Designing a minibinder against a CheW-like protein

The target is a CheW-like domain-containing protein from Gammaproteobacteria.

Target sequence: MDLPMPADNVLQVMNKLHQCFVTGARPLPAQVDYAPRIPVICFSVLGHDWVVPLDEVAELIEIQDCTPLPGVKPWVVGVSNLRGKLLPVVDFAQFLGGQLAAVQRLQRIVVLDRQDTFVGLVVDTIKGMRQLSRDDFETDKGEVPLALRPFIEGFYRADDGGRVLQLGPDALVESHVFQDVALA

Starting minibinder: PSNREKLLRKVREVLEEAGVPPEEQEAYIRVVERQFFDPAYAGEGPDPADLTPEDIEEIVEFFRQLLRFRRR

Predicted starting complex, target first:
């Protein structure tokens, strides 16, 4: 299935593929000769390319009108009601020490529901879904900026020689820095 | 009492236990009112009359967890 990727419809396509994956729909027969590959969601924050495994994301949504919370860190945007459940929304760029660069219409929310933490992360853009080989995964974070290292599992080399960071959702939601100001 | 009254009372109890100043407590109450009882913001969530005791406790627990990291 070819994925037409107009910017406004990418979330619908990505969420449909996510549902196929979590319901056990079989995409394609695997070939034994290939290195193991994983489906990932690609996004951008702080001028970096990031990925997160598809099965570690609850859903992708458009920017929501949030109600601000008093008495929280500035990187907590507020809360939104997602189908009857309060979703705290976090500016992920600001949490990491920077700021979102994309115009708001292009920004998206990556929803995590893990380790008793339900949270939405605002990111600059969703770039799509890819299949990446675990053989290309590197765990030596010596070249990754120090501020980002606690929240990534490692990275992949891009074809252009750049790095694509793999978000560790459990590392993020279990970190004291995130929990101190994040809702559990 | 209505689900609205039950929810708001429990949220106020959590705010009081956390020592939240009265002015700030009202801001939290407005969050709940906006997100659950204002049709413009409730979206496709359940009708407020259909909230179960478990739903109410989940909402209250959200505020309990939020406020446990708040230090005076």
């Amino acid at each position: 299935m070819d994925l037409p990727m107009p910017a406004d419809n990418v979330l619908q396509v990505m969420n449909k593929l996510h549902q196929c994956f979590v319901t056990g729909a079989r995409p394609l027969p695997a070939q034994v000769d290939y290195a193991p590959r994983i489906p990932v969601i690609c996004f951008s924050v702080l001028g970096h390319d990031w990925v997160v495994p598809l099965d570690e994301v609850a859903e992708l949504i458009e920017i929501q009108d949030c109600t601000p919370l008093p008495g929280v860190k500035p990187w907590v945007v507020g809360v939104s009601n997602l189908r009857g459940k309060l979703l705290p929304v976090v500016d992920f760029a600001q949490f990491l020490g920077g700021q979102l660069a994309a115009v708001q219409r292009l920004q998206r929310i990556v929803v995590l529901d893990r380790q008793d933490t339900f949270v939405g992360l605002v990111v600059d853009t969703i770039k799509g879904m890819r299949q990446l080989s675990r053989d290309d995964f590197e765990t030596d974070k010596g070249e990754v900026p120090l501020a980002l290292r606690p929240f990534i599992e490692g990275f992949y080399r891009a074809d252009d020689g750049g790095r694509v960071l793999q978000l560790g959702p459990d590392a993020l939601v279990e970190s004291h820095v995130f929990q101190d100001v994040a809702l559990a | 009492p209505s689900n609205r009254e039950k929810l708001l009372r429990k949220v106020r109890e959590v705010l009081e236990e956390a020592g939240v100043p009265p002015e700030e407590q009202e801001a939290y109450i407005r969050v709940v009112e906006r997100q659950f009882f204002d049709p413009a913001y409730a979206g496709e969530g359940p009708d407020p009359a259909d909230l179960t005791p478990e739903d109410i406790e989940e909402i209250v627990e959200f505020f309990r967890q939020l406020l446990r990291f708040r230090r005076r």

All structures here are computer models, and binding effects are predicted from their interfaces, not measured.

Trial 1. Y28Q with F63R is predicted to bind much worse than the starting design. Binder Y28, in helix 2, originally lies against target L69 and P70 and hydrogen-bonds to the P70 backbone, while F63, in helix 3, covers target L86. The variant cannot be placed reliably. Polar side chains probably suit these greasy surfaces poorly, though either substitution could be responsible.

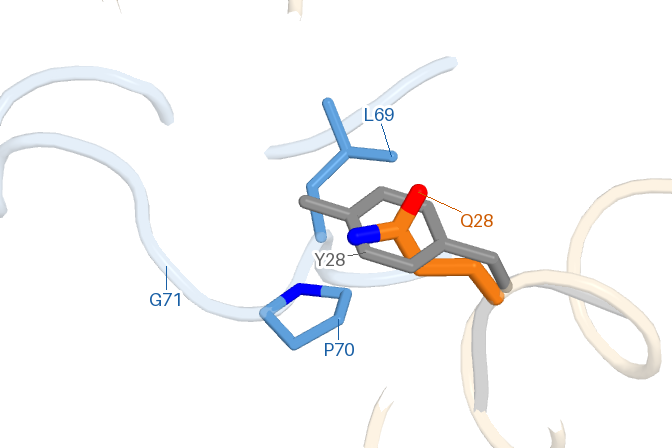
Y28Q laid onto the earlier pose by target L69, P70 and G71, with the old side chain gray, the new one orange and target residues blue. Only one of the repeated predictions is pictured each time, with dashes for its possible hydrogen bonds; only those that persist from model to model count as bonds in the text.

Trial 2. Y28W with F36Y underperforms in silico. Both helix 2 positions stay aromatic, but the ring facing target L69 and P70 grows, and the one over target G84 and L86 acquires a hydroxyl. No dependable pose emerges to show which is the problem.

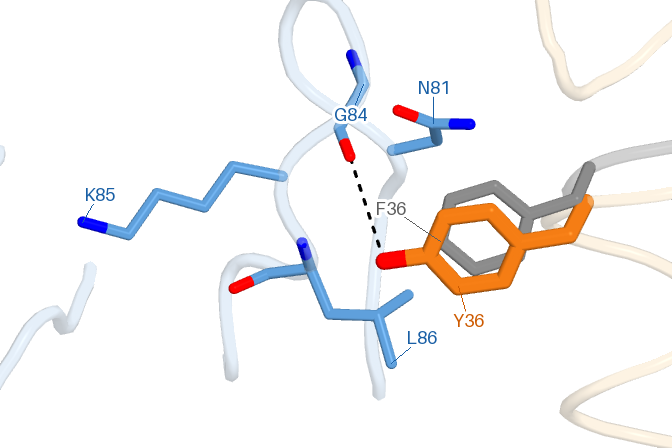
F36Y near target N81, G84, K85 and L86.

Trial 3. F62W greatly improves predicted binding and gives us a new working design. The helix 3 phenylalanine sat on target V79, L86 and P88; the tryptophan meets target K85 and F118, where a broad indole can plausibly engage both a lysine's aliphatic stem and another ring. The whole binder shifts, bringing its V31 to target V79 and its Y41 to target D65, while its R34 and P46 lose contacts. Some of the benefit may come from this reseating.

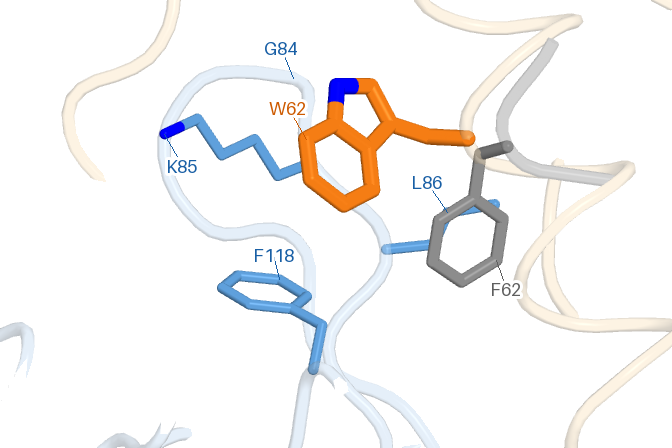
F62W near target G84, K85, L86 and F118, with the old binder laid onto the new pose.

Trial 4. Q65R is computed to be favorable and is carried forward. The helix 3 glutamine only brushed target D116 and F118, whereas arginine forms salt bridges with target D113 and D116, a natural match for a long, positive side chain. Nearby, binder F69 picks up target V119, although binder L66 lets go of target L69.

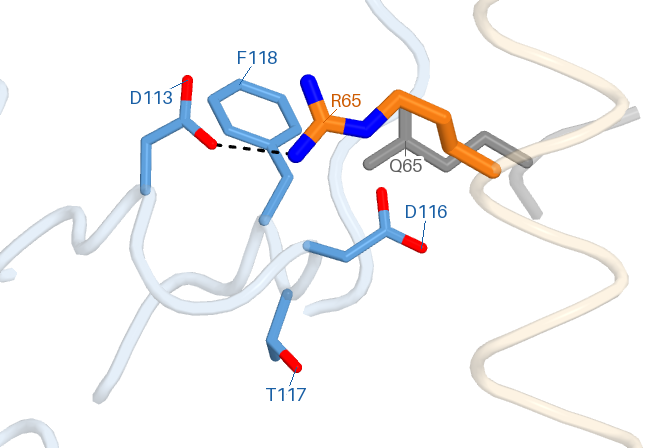
Q65R beside target D113, D116, T117 and F118.

Trial 5. With Y28R, predicted binding is sharply reduced. The tyrosine was resting on target L69, and the arginine variant has no trustworthy pose. Since this substitution comes alone, we can infer that a charge is unwelcome beside that hydrophobic loop.

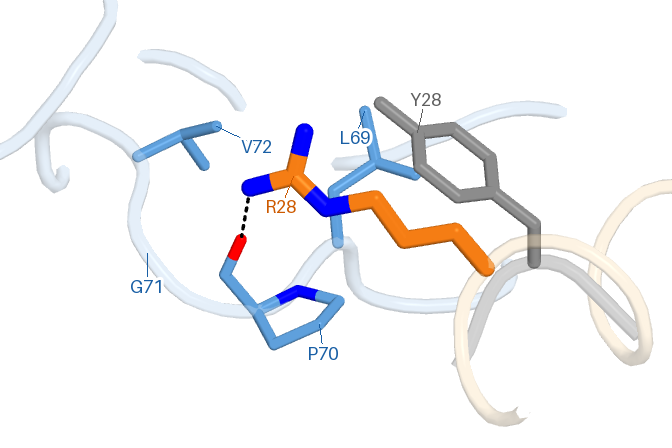
Y28R by target L69, P70, G71 and V72.

Trial 6. L66A is predicted to be very harmful. This helix 3 leucine fills a nonpolar patch made by target V79, L86 and P88. Alanine is presumably too short to cover it, and the modelled binding mode becomes uncertain.

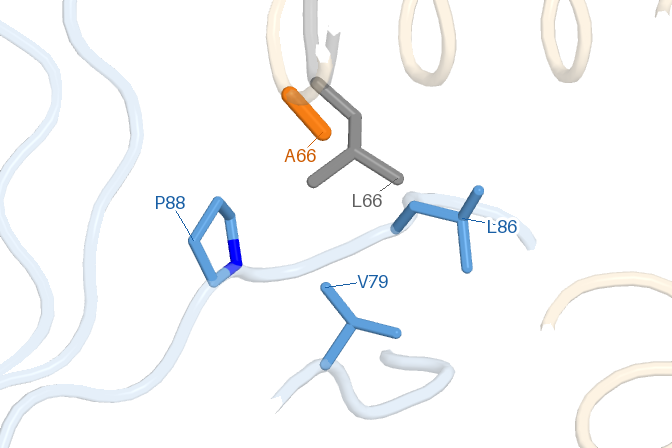
L66A opposite target V79, L86 and P88.

Trial 7. Together, F36R, E44D, L66K and R72S underperform the working design by a wide margin in silico. Charges replace binder F36, which lay over target N81, G84 and L86, and L66 on its nonpolar patch. Binder R72 had reached target T117 and Q179, while E44 only grazed target R83. The variant finds no convincing placement. The lost hydrophobic side chains are the likeliest cause, but the effects cannot be separated.

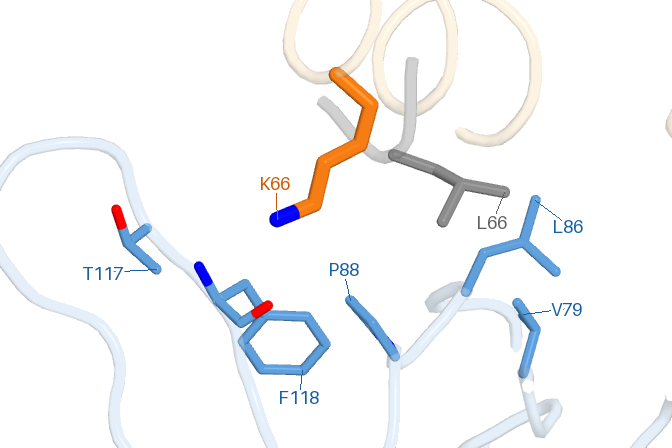
L66K laid onto the earlier pose near target V79, L86, P88, T117 and F118.

Trial 8. R65G is computed to be strongly unfavorable. The salt bridges to target D113 and D116 disappear, and glycine offers no lasting contact in return. Binder L66 also trades target L86 for target L69. Glycine may additionally loosen helix 3, so charge need not be the whole explanation.

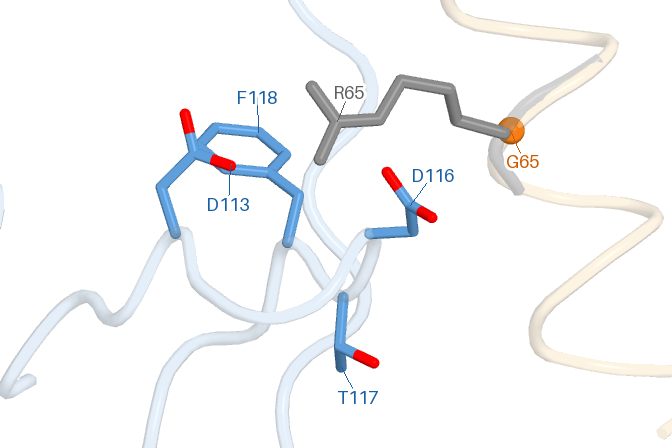
R65G near target D113, D116, T117 and F118.

Trial 9. The pair Q35A and R70L is predicted to bind better and enters the working design. In helix 2, alanine gives up the glutamine's hydrogen bonds to target T67 and the V79 and N81 backbone, but keeps its own main-chain bond to target N81. In helix 3, the arginine touched target G71 and V72; leucine instead settles against target L69. Binder V31 also reaches that leucine as Y28 leaves it. Better burial of target L69 may outweigh the lost polar contacts, though neither substitution is tested alone.

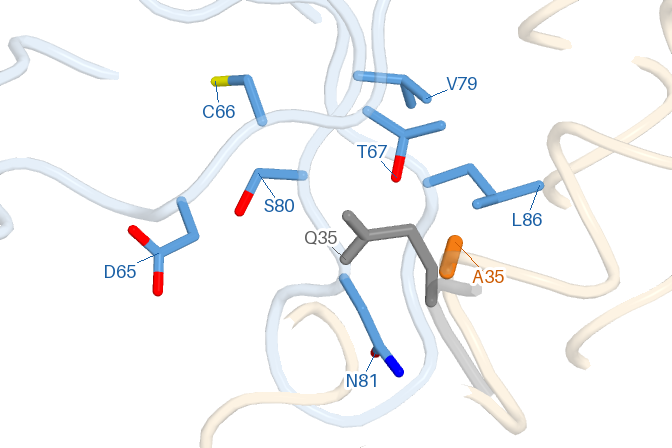
Q35A near target T67, V79, S80 and N81.

Trial 10. Predicted binding falls steeply with L66F and L70H. The phenylalanine retains target V79, L86 and P88 and adds target L69, while histidine moves off that leucine to target V72. Binder A27 loses target P70. The ring could be crowding the interface, or histidine could be a poor replacement for leucine; the contacts do not decide between them.

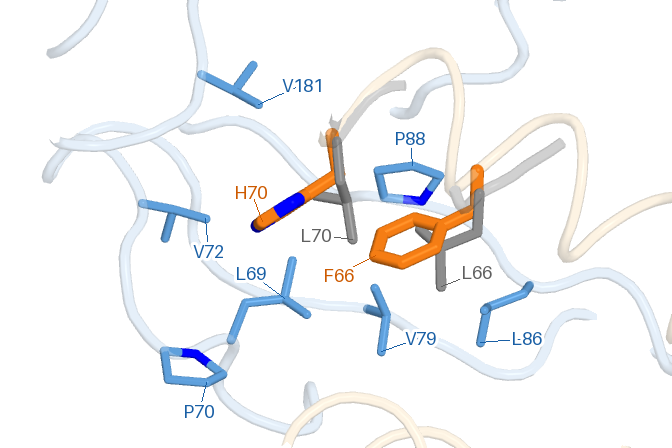
L66F and L70H among target L69, P70, V72, V79, L86 and P88.

Trial 11. A35S, W62D, R68H and F69D in combination are predicted to bind far worse. Serine adds a hydrogen bond to target T67, and binder D62 makes one to the target L86 backbone, but the tryptophan's contacts with target K85 and F118 are gone. Histidine drops the salt bridge from binder R68 to target D116, and binder R65 loses target D113. Binder F69 had nestled among target P88, T117, V119, F178 and V181; aspartate only skims the edge of this site. The new hydrogen bonds seem poor compensation for the lost aromatic burial and charge pairing.

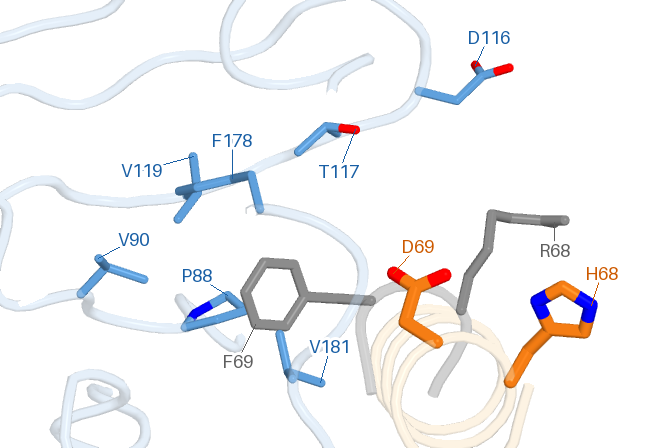
F69D and R68H near target P88, D116, T117, V119, F178 and V181.

Trial 12. A variant with Y28L, F36M, A40K and R72Y outperforms the working design in silico and replaces it. Binder Y28 had no stable contact by now, and leucine lightly touches target L69 and P70. Methionine sits more loosely than phenylalanine on target N81, G84 and L86. The loop lysine lies against target D65, which alanine hardly reached, perhaps helped by their opposite charges. At the C-terminus, tyrosine leaves target Q179 and binder R71 takes over. These modest changes single out no one source of the gain.

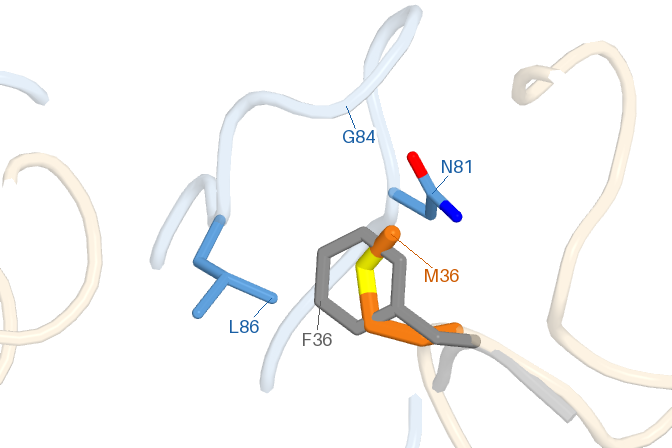
F36M beside target N81, G84 and L86.

Trial 13. K40H leaves predicted binding essentially unchanged, so lysine stays. Histidine hydrogen-bonds to target D65 where lysine leaned against it, suggesting that this loop position does not need a full positive charge.

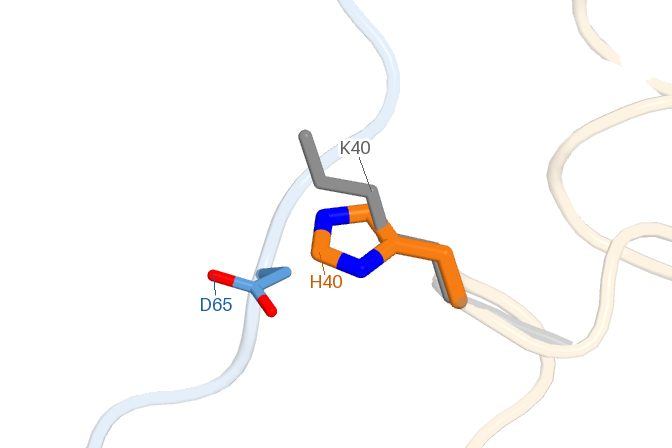
K40H next to target D65.

Trial 14. K40H combined with R65Y is predicted to be harmless, but brings no gain and is not kept. Histidine now only brushes target D65. Tyrosine gives up the salt bridge to target D113, instead contacting target P88 and F118 and hydrogen-bonding to the F118 backbone, while binder L66 slides from target V79 and P88 to target L69. Recalling glutamine and glycine at binder position 65, what seems to matter is a substantial contact, whether ionic or aromatic.

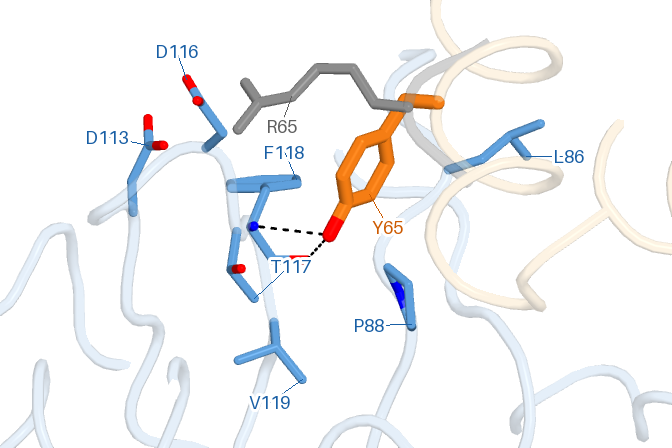
R65Y near target P88, D113, D116 and F118.

Trial 15. E44P is computed to be about neutral, and the working design stands. The loop glutamate only grazed target R83 and proline makes no persistent contact, so there was probably little to lose.

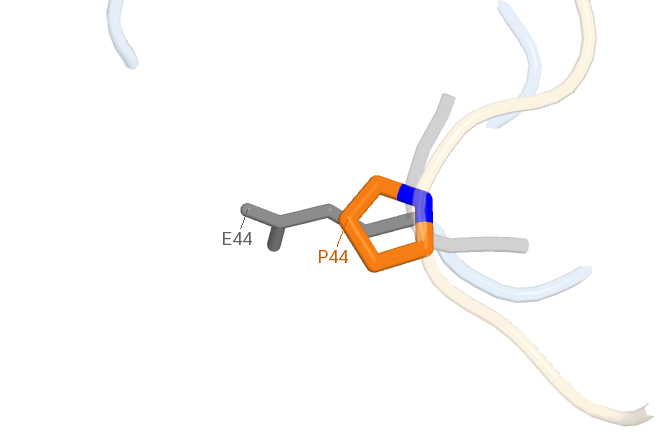
E44P, with no target residue close enough to be drawn.

Trial 16. With P46K and R71A, predicted binding is about the same, and neither is retained. Binder P46 rested on target R83 and G84, and R71 on target Q179. Neither replacement keeps a hold on the target, which suggests that these loop contacts are peripheral.

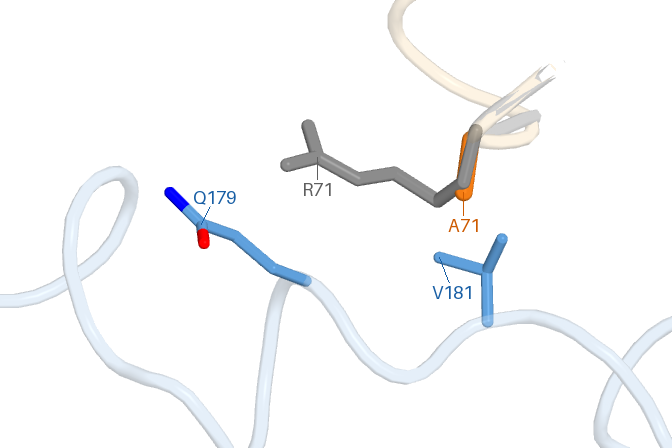
R71A near target Q179 and V181.

The best design is the one from trial 12, which is predicted to bind far better than the start, with a confidently modelled interface. It carries Y28L, Q35A, F36M, A40K, F62W, Q65R, R70L and R72Y.

Final minibinder: PSNREKLLRKVREVLEEAGVPPEEQEALIRVVERAMFDPKYAGEGPDPADLTPEDIEEIVEWFRRLLRFLRY

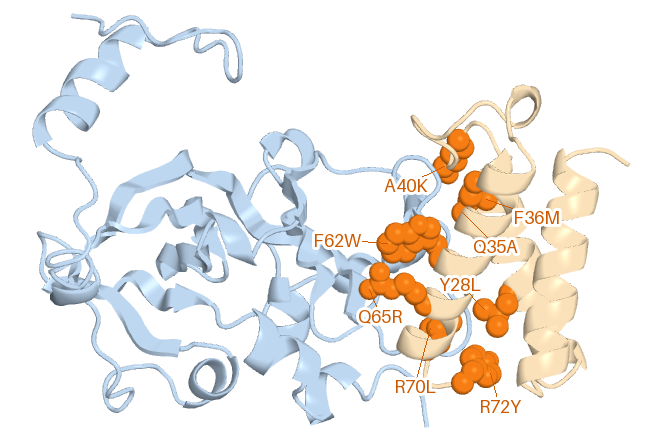
The final complex, with the target pale blue, the binder pale orange and side chains that differ from the start as orange spheres.

For this target, the predictions favor a hydrophobic face on binder helix 3 with positive charges alongside. The clearest preferences are tryptophan at binder position 62, against target K85 and F118, and leucine at 66, on target V79 and P88. Arginine at binder position 65 pairs with target D113, although tyrosine serves about as well. With less direct evidence, the models favor keeping binder F63 on target L86, R68 by target D116, F69 among target P88, V119, F178 and V181, and L70 on target L69.

Helix 2 adds nonpolar contacts from binder A27 and V31 along the target's T67 to P70 loop, and a backbone hydrogen bond from A35 to target N81. Binder K40 and Y41 meet target D65, while binder loop positions 40, 44, 46 and 71 appear tolerant of change.

The predictions argue against arginine at binder position 28, glycine at 65 and alanine at 66. Combined substitutions also caution against charges at binder positions 36, 62, 63, 66 and 69, and against pairing phenylalanine at 66 with histidine at 70.